Researcher: The target is a DsrE/DsrF-like family protein from the Terrabacteria group, possibly a single domain of it, and the binder is a 77-residue minibinder.

Target: MAKIAFWITAGPDQPLKALSGLRLAQRLRTTRDQKDVQVYLFGPGVGLTTDSNPQIQEVLKDLREAAVPVHACPANVKQLGLDEAAVLATGVALRPAGEVLLELVDQGYQVVGV

Starting binder: SSFFENFIDKFTDAALDLFEEFAKNGSISTTTTPSTFYNLLVDIAEKASKEGISEEEIEELMSQAIDFIMDLFRALS

The two are predicted to dock like this:
Amino acid sequence: MAKIAFWITAGPDQPLKALSGLRLAQRLRTTRDQKDVQVYLFGPGVGLTTDSNPQIQEVLKDLREAAVPVHACPANVKQLGLDEAAVLATGVALRPAGEVLLELVDQGYQVVGV
Amino acid sequence: SSFFENFIDKFTDAALDLFEEFAKNGSISTTTTPSTFYNLLVDIAEKASKEGISEEEIEELMSQAIDFIMDLFRALS
Repeated sequence: MAKIAFWITAGPDQPLKALSGLRLAQRLRTTRDQKDVQVYLFGPGVGLTTDSNPQIQEVLKDLREAAVPVHACPANVKQLGLDEAAVLATGVALRPAGEVLLELVDQGYQVVGV
Repeated sequence: SSFFENFIDKFTDAALDLFEEFAKNGSISTTTTPSTFYNLLVDIAEKASKEGISEEEIEELMSQAIDFIMDLFRALS
């Protein structure tokens, strides 16, 4: 079974691109039974966590309910001036980008940049 | 809005088929699949125009859609 990681740098200023990537990840898990799907939010993509757009918040909730791991870069949380507690409250875990990237490569994930 | 949600639904439908092809073959076809996305883009632009979405906003939406498609092909082909 393929292992797919979505590396999302599209932020709230590109909502169609960001939503397409997030919804695709969710639908791969829920409609195609892809068990090894995860999402990593990097750079501007970290801003999706706390953005007020209800469609973004809905898909993040759907990912959480589908048990798709969603992680975000803690350095970018600080760089974007986001409230870390608010980020964590969304169910997103914070993990350094370098650690996650090396793990994905080691585990044989196909990385899809969005 | 229902327009935006319908667009995302149609896009992810086409993308799911692309991932299924990748999972089966280890790669994707670059001949038939691009025309599927092109037809979706044309259809969505026409519908957005009929719903009164501004030309500037349509151009921005199309740019994001094309970037997403190119990202998928870059990753999977």

What is the site like?

Modeller: The binder's first and third helices cover a target helix bearing Leu16, Lys17, Ser20, Arg23, Leu24 and Arg27, and reach the target's loop residue Arg32 and its strand from Gln110 to Val114. All structures and binding effects here are computed predictions, not measurements. Each variant is compared with the parent, the best design so far.

Researcher: How would Phe19Gly with Phe22Pro change the interaction?

Modeller: It would weaken it greatly, with no reliable pose predicted. In the first helix, binder Phe19 fills a hydrophobic patch of target Ile4, Phe6, Leu24, Leu28 and Val112, while binder Phe22 touches target Gln110. Both rings disappear, and glycine and proline probably destabilize the helix too.

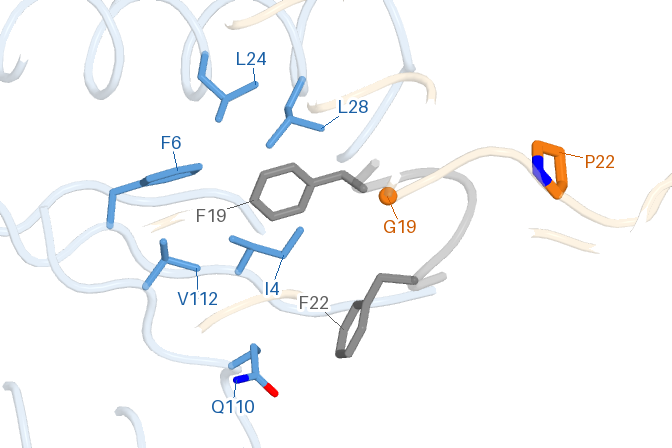
Phe19Gly and Phe22Pro on the parent's pose near target Ile4, Leu24 and Gln110, with old side chains gray, new ones orange and target residues blue. Dashes in these pictures mark polar contacts in a single prediction; a bond that most other predictions lack is treated as absent in the text.

Researcher: How do Thr12Val and Ala75Ser alter it?

Modeller: The predicted interaction is enhanced, and both are carried forward. Binder Val12 gives up threonine's hydrogen bond to target Arg27 but still lies against target Arg23, Leu24 and Arg27. In the third helix, Ser75 adds a hydrogen bond to the target's Gly113 backbone. Either could be responsible.

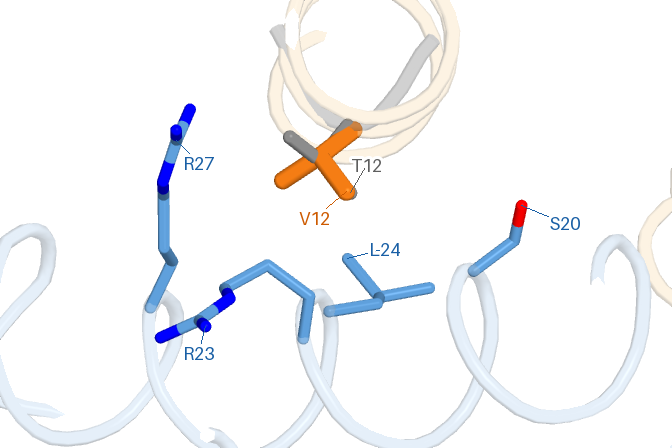
Thr12Val beside target Arg23, Leu24 and Arg27.

Researcher: Is Val12Asp bad news for binding?

Modeller: Yes, very bad in the prediction, which settles on no pose. Despite the target arginines nearby, this position seems to sit against their hydrocarbon stems and target Leu24, where burying a carboxylate would be costly.

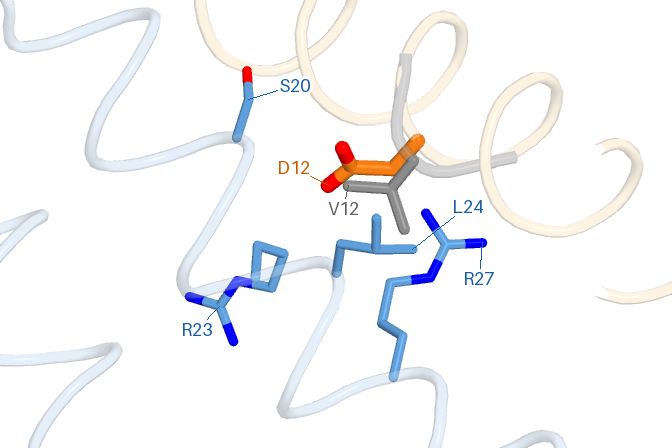
Val12Asp beside target Arg23, Leu24 and Arg27.

Researcher: Is Asp13Glu with Leu16Ala likely to hurt?

Modeller: No, it should help, and this becomes the parent. The longer binder Glu13 keeps the salt bridge to target Arg27 and adds a salt bridge and a backbone hydrogen bond with target Arg32. Binder Ala16 retains only target Arg32, giving up Leu24, Arg27 and Leu28. The smaller residue may allow closer seating, but the two effects cannot be separated.

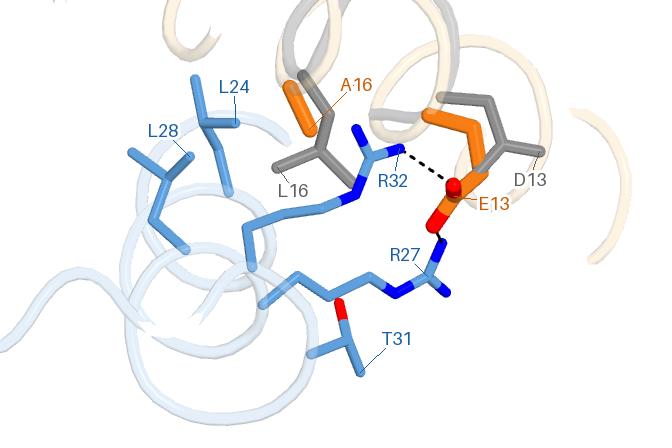
Asp13Glu and Leu16Ala near target Leu24, Arg27, Leu28 and Arg32.

Researcher: What follows from Phe7Gly with Glu20Pro?

Modeller: Decline, predicted to be steep. Binder Phe7 lies on target Leu16, and binder Glu20 pairs with target Arg32. Neither replacement holds a lasting contact, and the pose changes, perhaps because both disrupt the first helix.

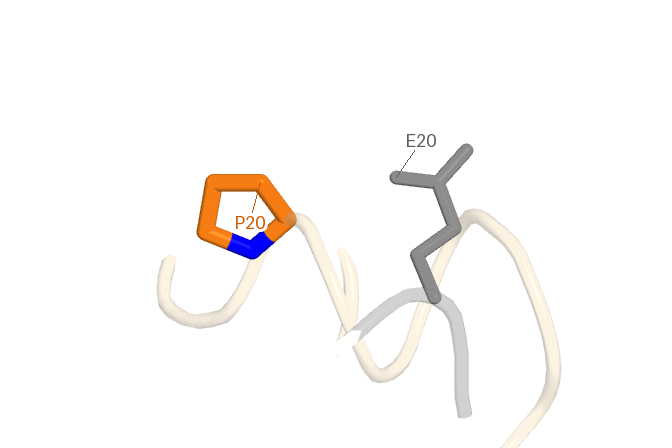
Glu20Pro with the parent laid onto the variant's pose, and no target residue close enough to draw.

Researcher: Is Glu5Val with Leu61Phe predicted to be the better binder?

Modeller: No, predicted comparable, so the parent stays. Binder position 5 trades a hydrogen bond to target Gln55 for packing, and Phe61 touches target Leu16 as leucine does. Binder Leu72 gains a contact while binder Phe4 and Phe7 lose some, so the changes may cancel.

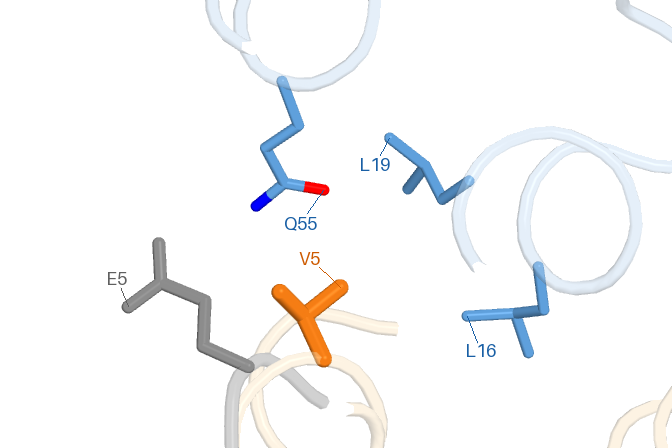
Glu5Val near target Leu16, Leu19 and Gln55.

Researcher: What would Leu61Arg do to the interaction?

Modeller: It would weaken it sharply, leaving no dependable model of the complex. Binder Leu61, in the third helix, rests on target Leu16. Phenylalanine is tolerated there in the previous pair, so the likely problem is charge in a greasy spot.

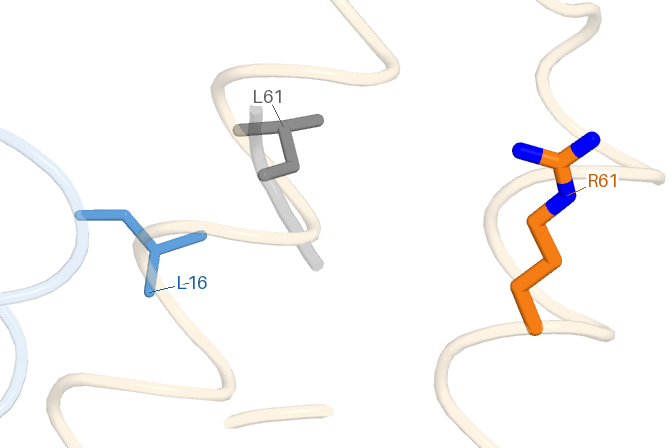
Leu61Arg on the parent's pose beside target Leu16.

Researcher: What is the effect of Val12Leu with Asp67Val?

Modeller: The predicted interaction is greatly diminished, and the pose is uncertain. Binder Val12 fits against target Ser20, Arg23, Leu24 and Arg27, where leucine may be too bulky. Valine at 67 also removes an acid beside target Lys17. Either might be the cause.

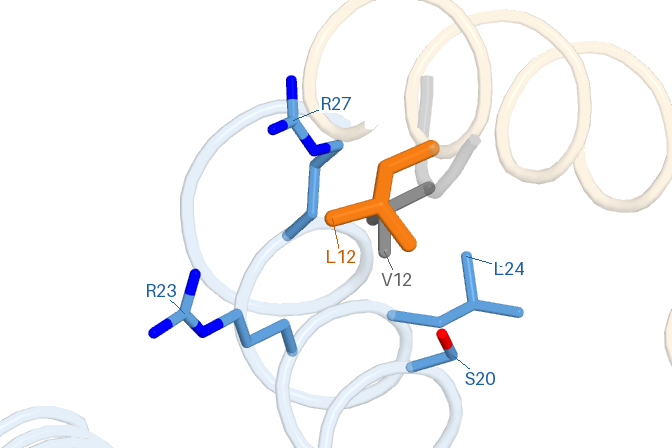
Val12Leu among target Ser20, Arg23, Leu24 and Arg27.

Researcher: Is Ala65Leu with Phe68Leu bad news?

Modeller: Yes, binding is predicted to be weaker. Binder Leu65 reaches target Leu16, which alanine only grazes. But Leu68 keeps just target Lys17, losing the ring's contacts with target Ser20, Gly21 and Val114, and binder Phe4 loses packing too. Those losses plausibly outweigh the gain.

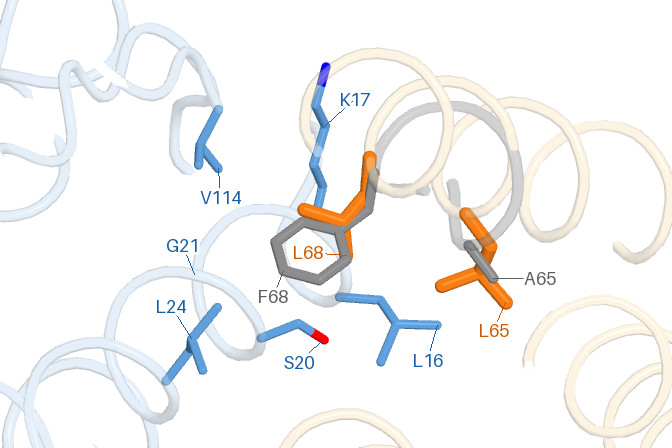
Ala65Leu and Phe68Leu near target Leu16, Lys17, Ser20 and Val114.

Researcher: Is Leu76Ala likely to hurt?

Modeller: Yes, it likely hurts a great deal. Binder Leu76, at the end of the third helix, leans on target Gln110, which alanine hardly reaches. Binder Phe19 and Phe22 also lose contacts with target Phe6 and Gln110, respectively, suggesting that the leucine braces this end of the interface.

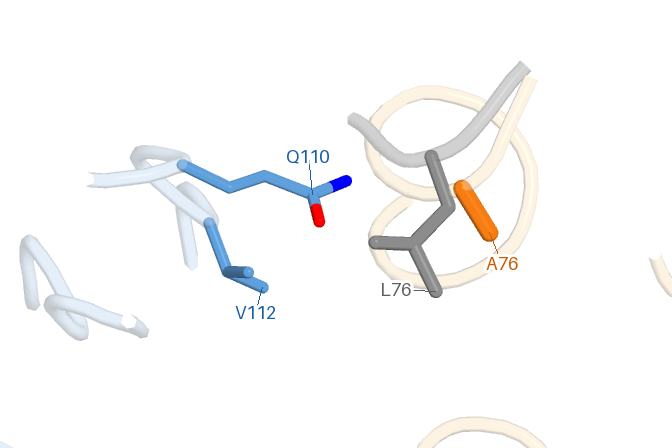
Leu76Ala near target Gln110 and Val112.

Researcher: And Phe68Arg?

Modeller: Decline, and a severe one in the model, with no convincing pose. Arginine replaces a ring lying across target Lys17, Ser20, Gly21 and Val114, probably burying a positive charge next to that lysine.

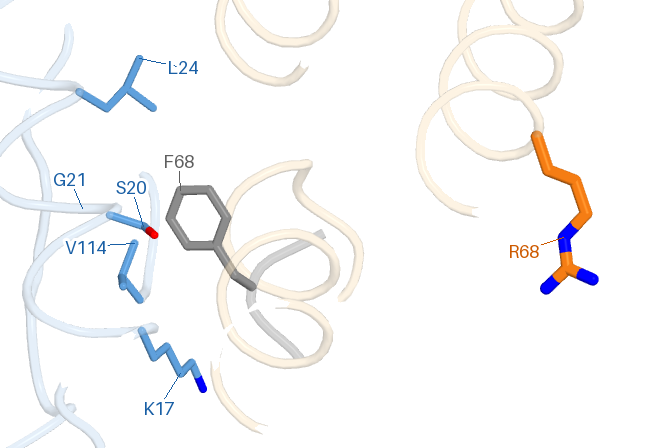
Phe68Arg on the parent's pose near target Lys17, Ser20, Gly21 and Val114.

Researcher: Is Ala16Thr predicted to bind better?

Modeller: No, predicted worse. Binder Thr16 adds packing on target Leu24 and Leu28 and a hydrogen bond to target Arg32. However, binder Glu13 loses its salt bridge to target Arg27 and its backbone hydrogen bond with target Arg32. The branched side chain may disturb that polar network.

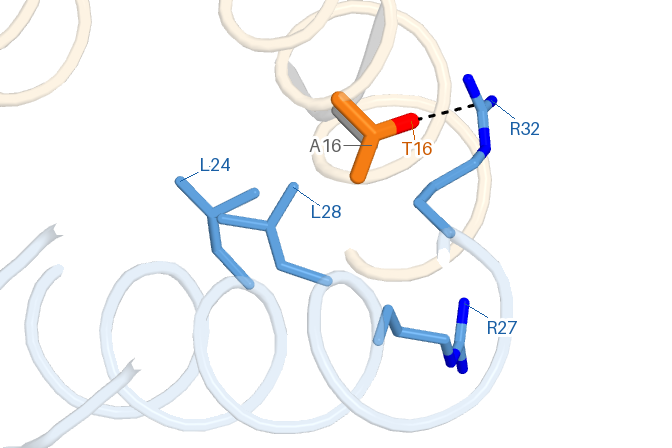
Ala16Thr near target Leu24, Arg27, Leu28 and Arg32.

Researcher: How would Val12Ala with Phe68Ile change things?

Modeller: The pair is predicted to strengthen binding, and both are kept. Each touches less: binder Ala12 only target Arg23, and binder Ile68 target Ser20 and Val114. Elsewhere, binder Ile8 and Ile44 gain target Leu16, and binder Phe4 gains target Pro15, although Phe19 and Phe22 lose contacts. Smaller side chains may let the binder settle toward that patch.

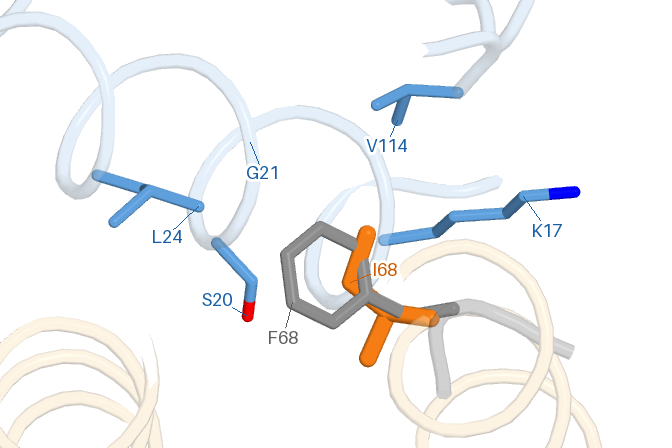
Phe68Ile near target Lys17, Ser20 and Val114.

Researcher: How do Asp17Ala and Asp67Leu alter the interaction?

Modeller: It is drastically diminished in the prediction, with no trustworthy pose. Binder Asp17 forms a salt bridge with target Arg32, and binder Asp67 with target Lys17. Removing both acids probably leaves this basic surface poorly compensated.

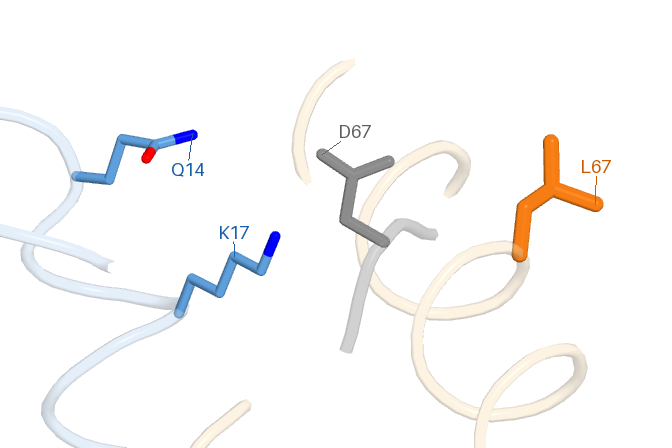
Asp67Leu on the parent's pose near target Gln14 and Lys17.

Researcher: Is Phe11Ser with Asp67Pro bad news?

Modeller: Yes, very bad news computationally, with no clear placement of the binder. Serine removes the ring that binder Phe11 sets against target Ser20. Proline removes the salt bridge to target Lys17 and may kink the third helix.

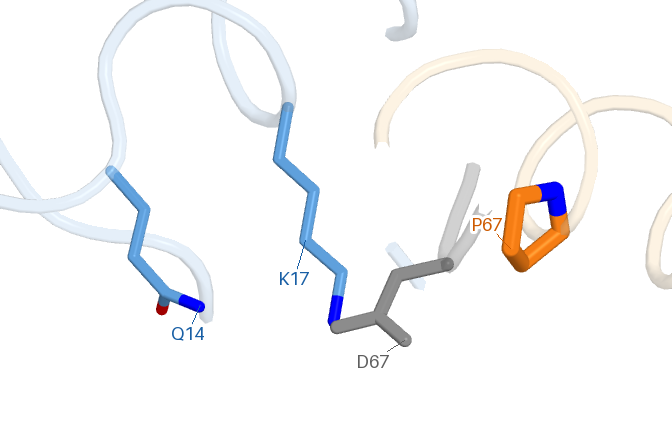
Asp67Pro near target Gln14 and Lys17.

Researcher: Would Phe11Tyr with Leu76Ala hurt?

Modeller: Yes, it is expected to hurt badly, and no firm pose emerges. Tyrosine adds a hydroxyl to the ring by target Ser20. Binder Leu76 now only brushes target Gln110, so its role may be structural. Since Leu76Ala alone is very damaging in an earlier parent, tyrosine cannot be judged.

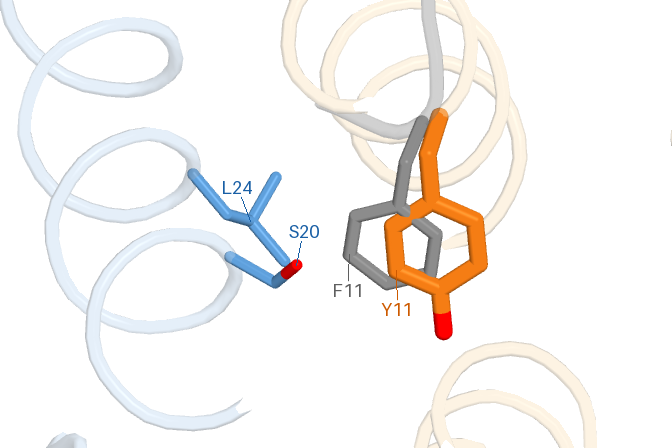
Phe11Tyr near target Ser20 and Leu24.

Researcher: A verdict on Ile8Val with Phe11Leu?

Modeller: Decline, predicted to be large, without a credible pose. Binder Ile8 contacts target Leu16, Leu19 and Arg23, and binder Phe11 covers target Ser20. Both replacements stay hydrophobic but are smaller, perhaps leaving a gap.

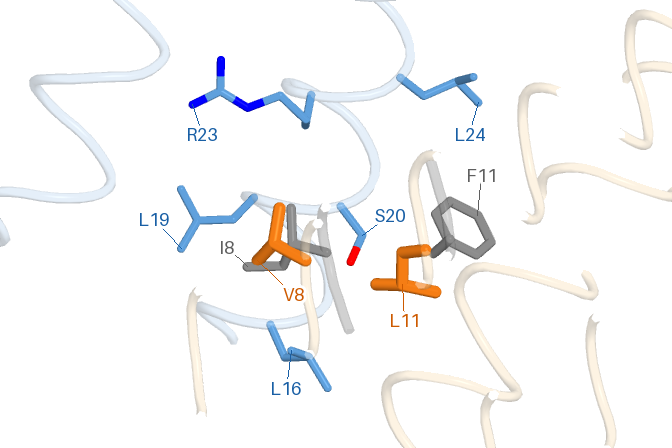
Ile8Val and Phe11Leu on the parent's pose near target Leu16, Leu19, Ser20 and Arg23.

Researcher: Is Ala12Asp with Gln64Arg predicted to be better?

Modeller: No, predicted far worse, with the pose unresolved. Aspartate replaces the methyl against target Arg23, at a position where it is already unfavorable alone. Binder Gln64 hydrogen-bonds to the backbone of target Leu16 and Lys17, an arrangement that arginine is unlikely to reproduce.

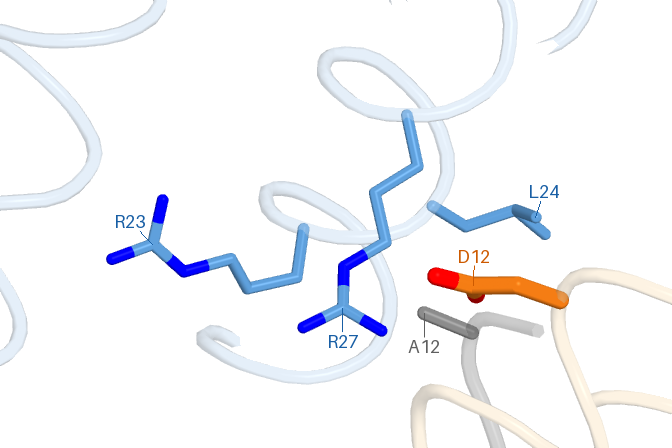
Ala12Asp beside target Arg23, Leu24 and Arg27.

Researcher: How would Glu20Met change the interaction?

Modeller: It would strengthen it, according to the prediction, and it is kept. Binder position 20 loses its salt bridge to target Arg32, but methionine still lies along that residue and also reaches target Gln34. With binder Glu13 and Asp17 already pairing with the arginine, a third acid may be worth less than extra packing.

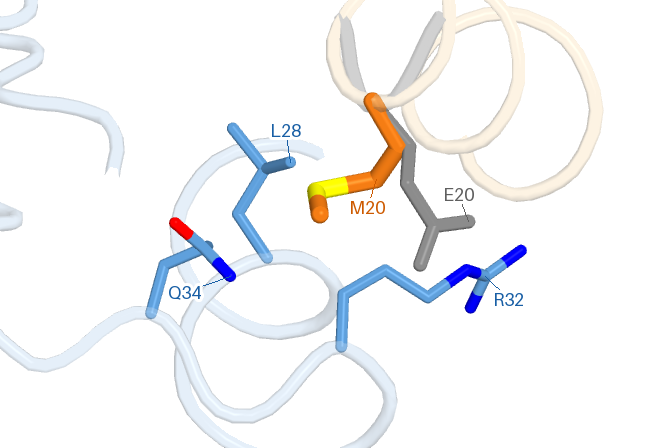
Glu20Met near target Leu28, Arg32 and Gln34.

Researcher: Which design is best overall?

Modeller: That last variant, predicted to bind far better than the start, with a confidently modelled interface. It carries Thr12Ala, Asp13Glu, Leu16Ala, Glu20Met, Phe68Ile and Ala75Ser.

Final binder: SSFFENFIDKFAEAAADLFMEFAKNGSISTTTTPSTFYNLLVDIAEKASKEGISEEEIEELMSQAIDIIMDLFRSLS

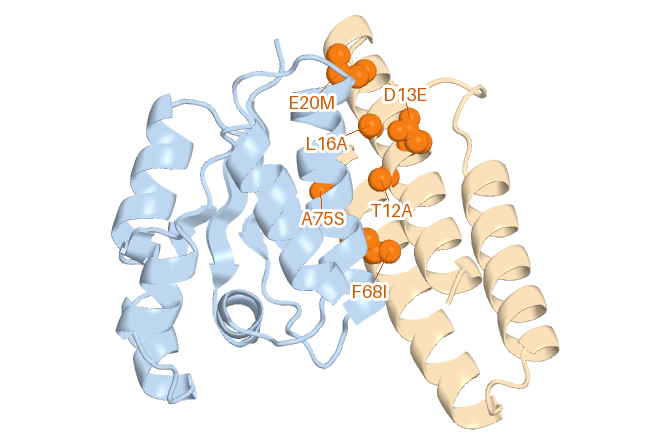
The final complex, with the target pale blue, the binder pale orange and side chains that differ from the start as orange spheres.

Researcher: What does this target want from a binder?

Modeller: The predictions favor hydrophobic packing bordered by acids. Binder Phe4, Phe7 and Ile8 gather around target Leu16, binder Phe11 and Ile68 cover target Ser20, and binder Phe19 meets target Ile4, Leu24 and Val112. Binder Asp9, Glu13 and Asp17 pair with target Arg27 and Arg32, and binder Asp67 and Asp71 with target Lys17. Binder Gln64 and Ser75 supply hydrogen bonds involving backbone.

They also favor small side chains at binder positions 12 and 16, methionine at 20 and leucine at 76, although several of these preferences rest on paired substitutions. They disfavor aspartate at 12, arginine at 61 or 68, removing the acids at 17 and 67 together, and glycine or proline within the contacting helices.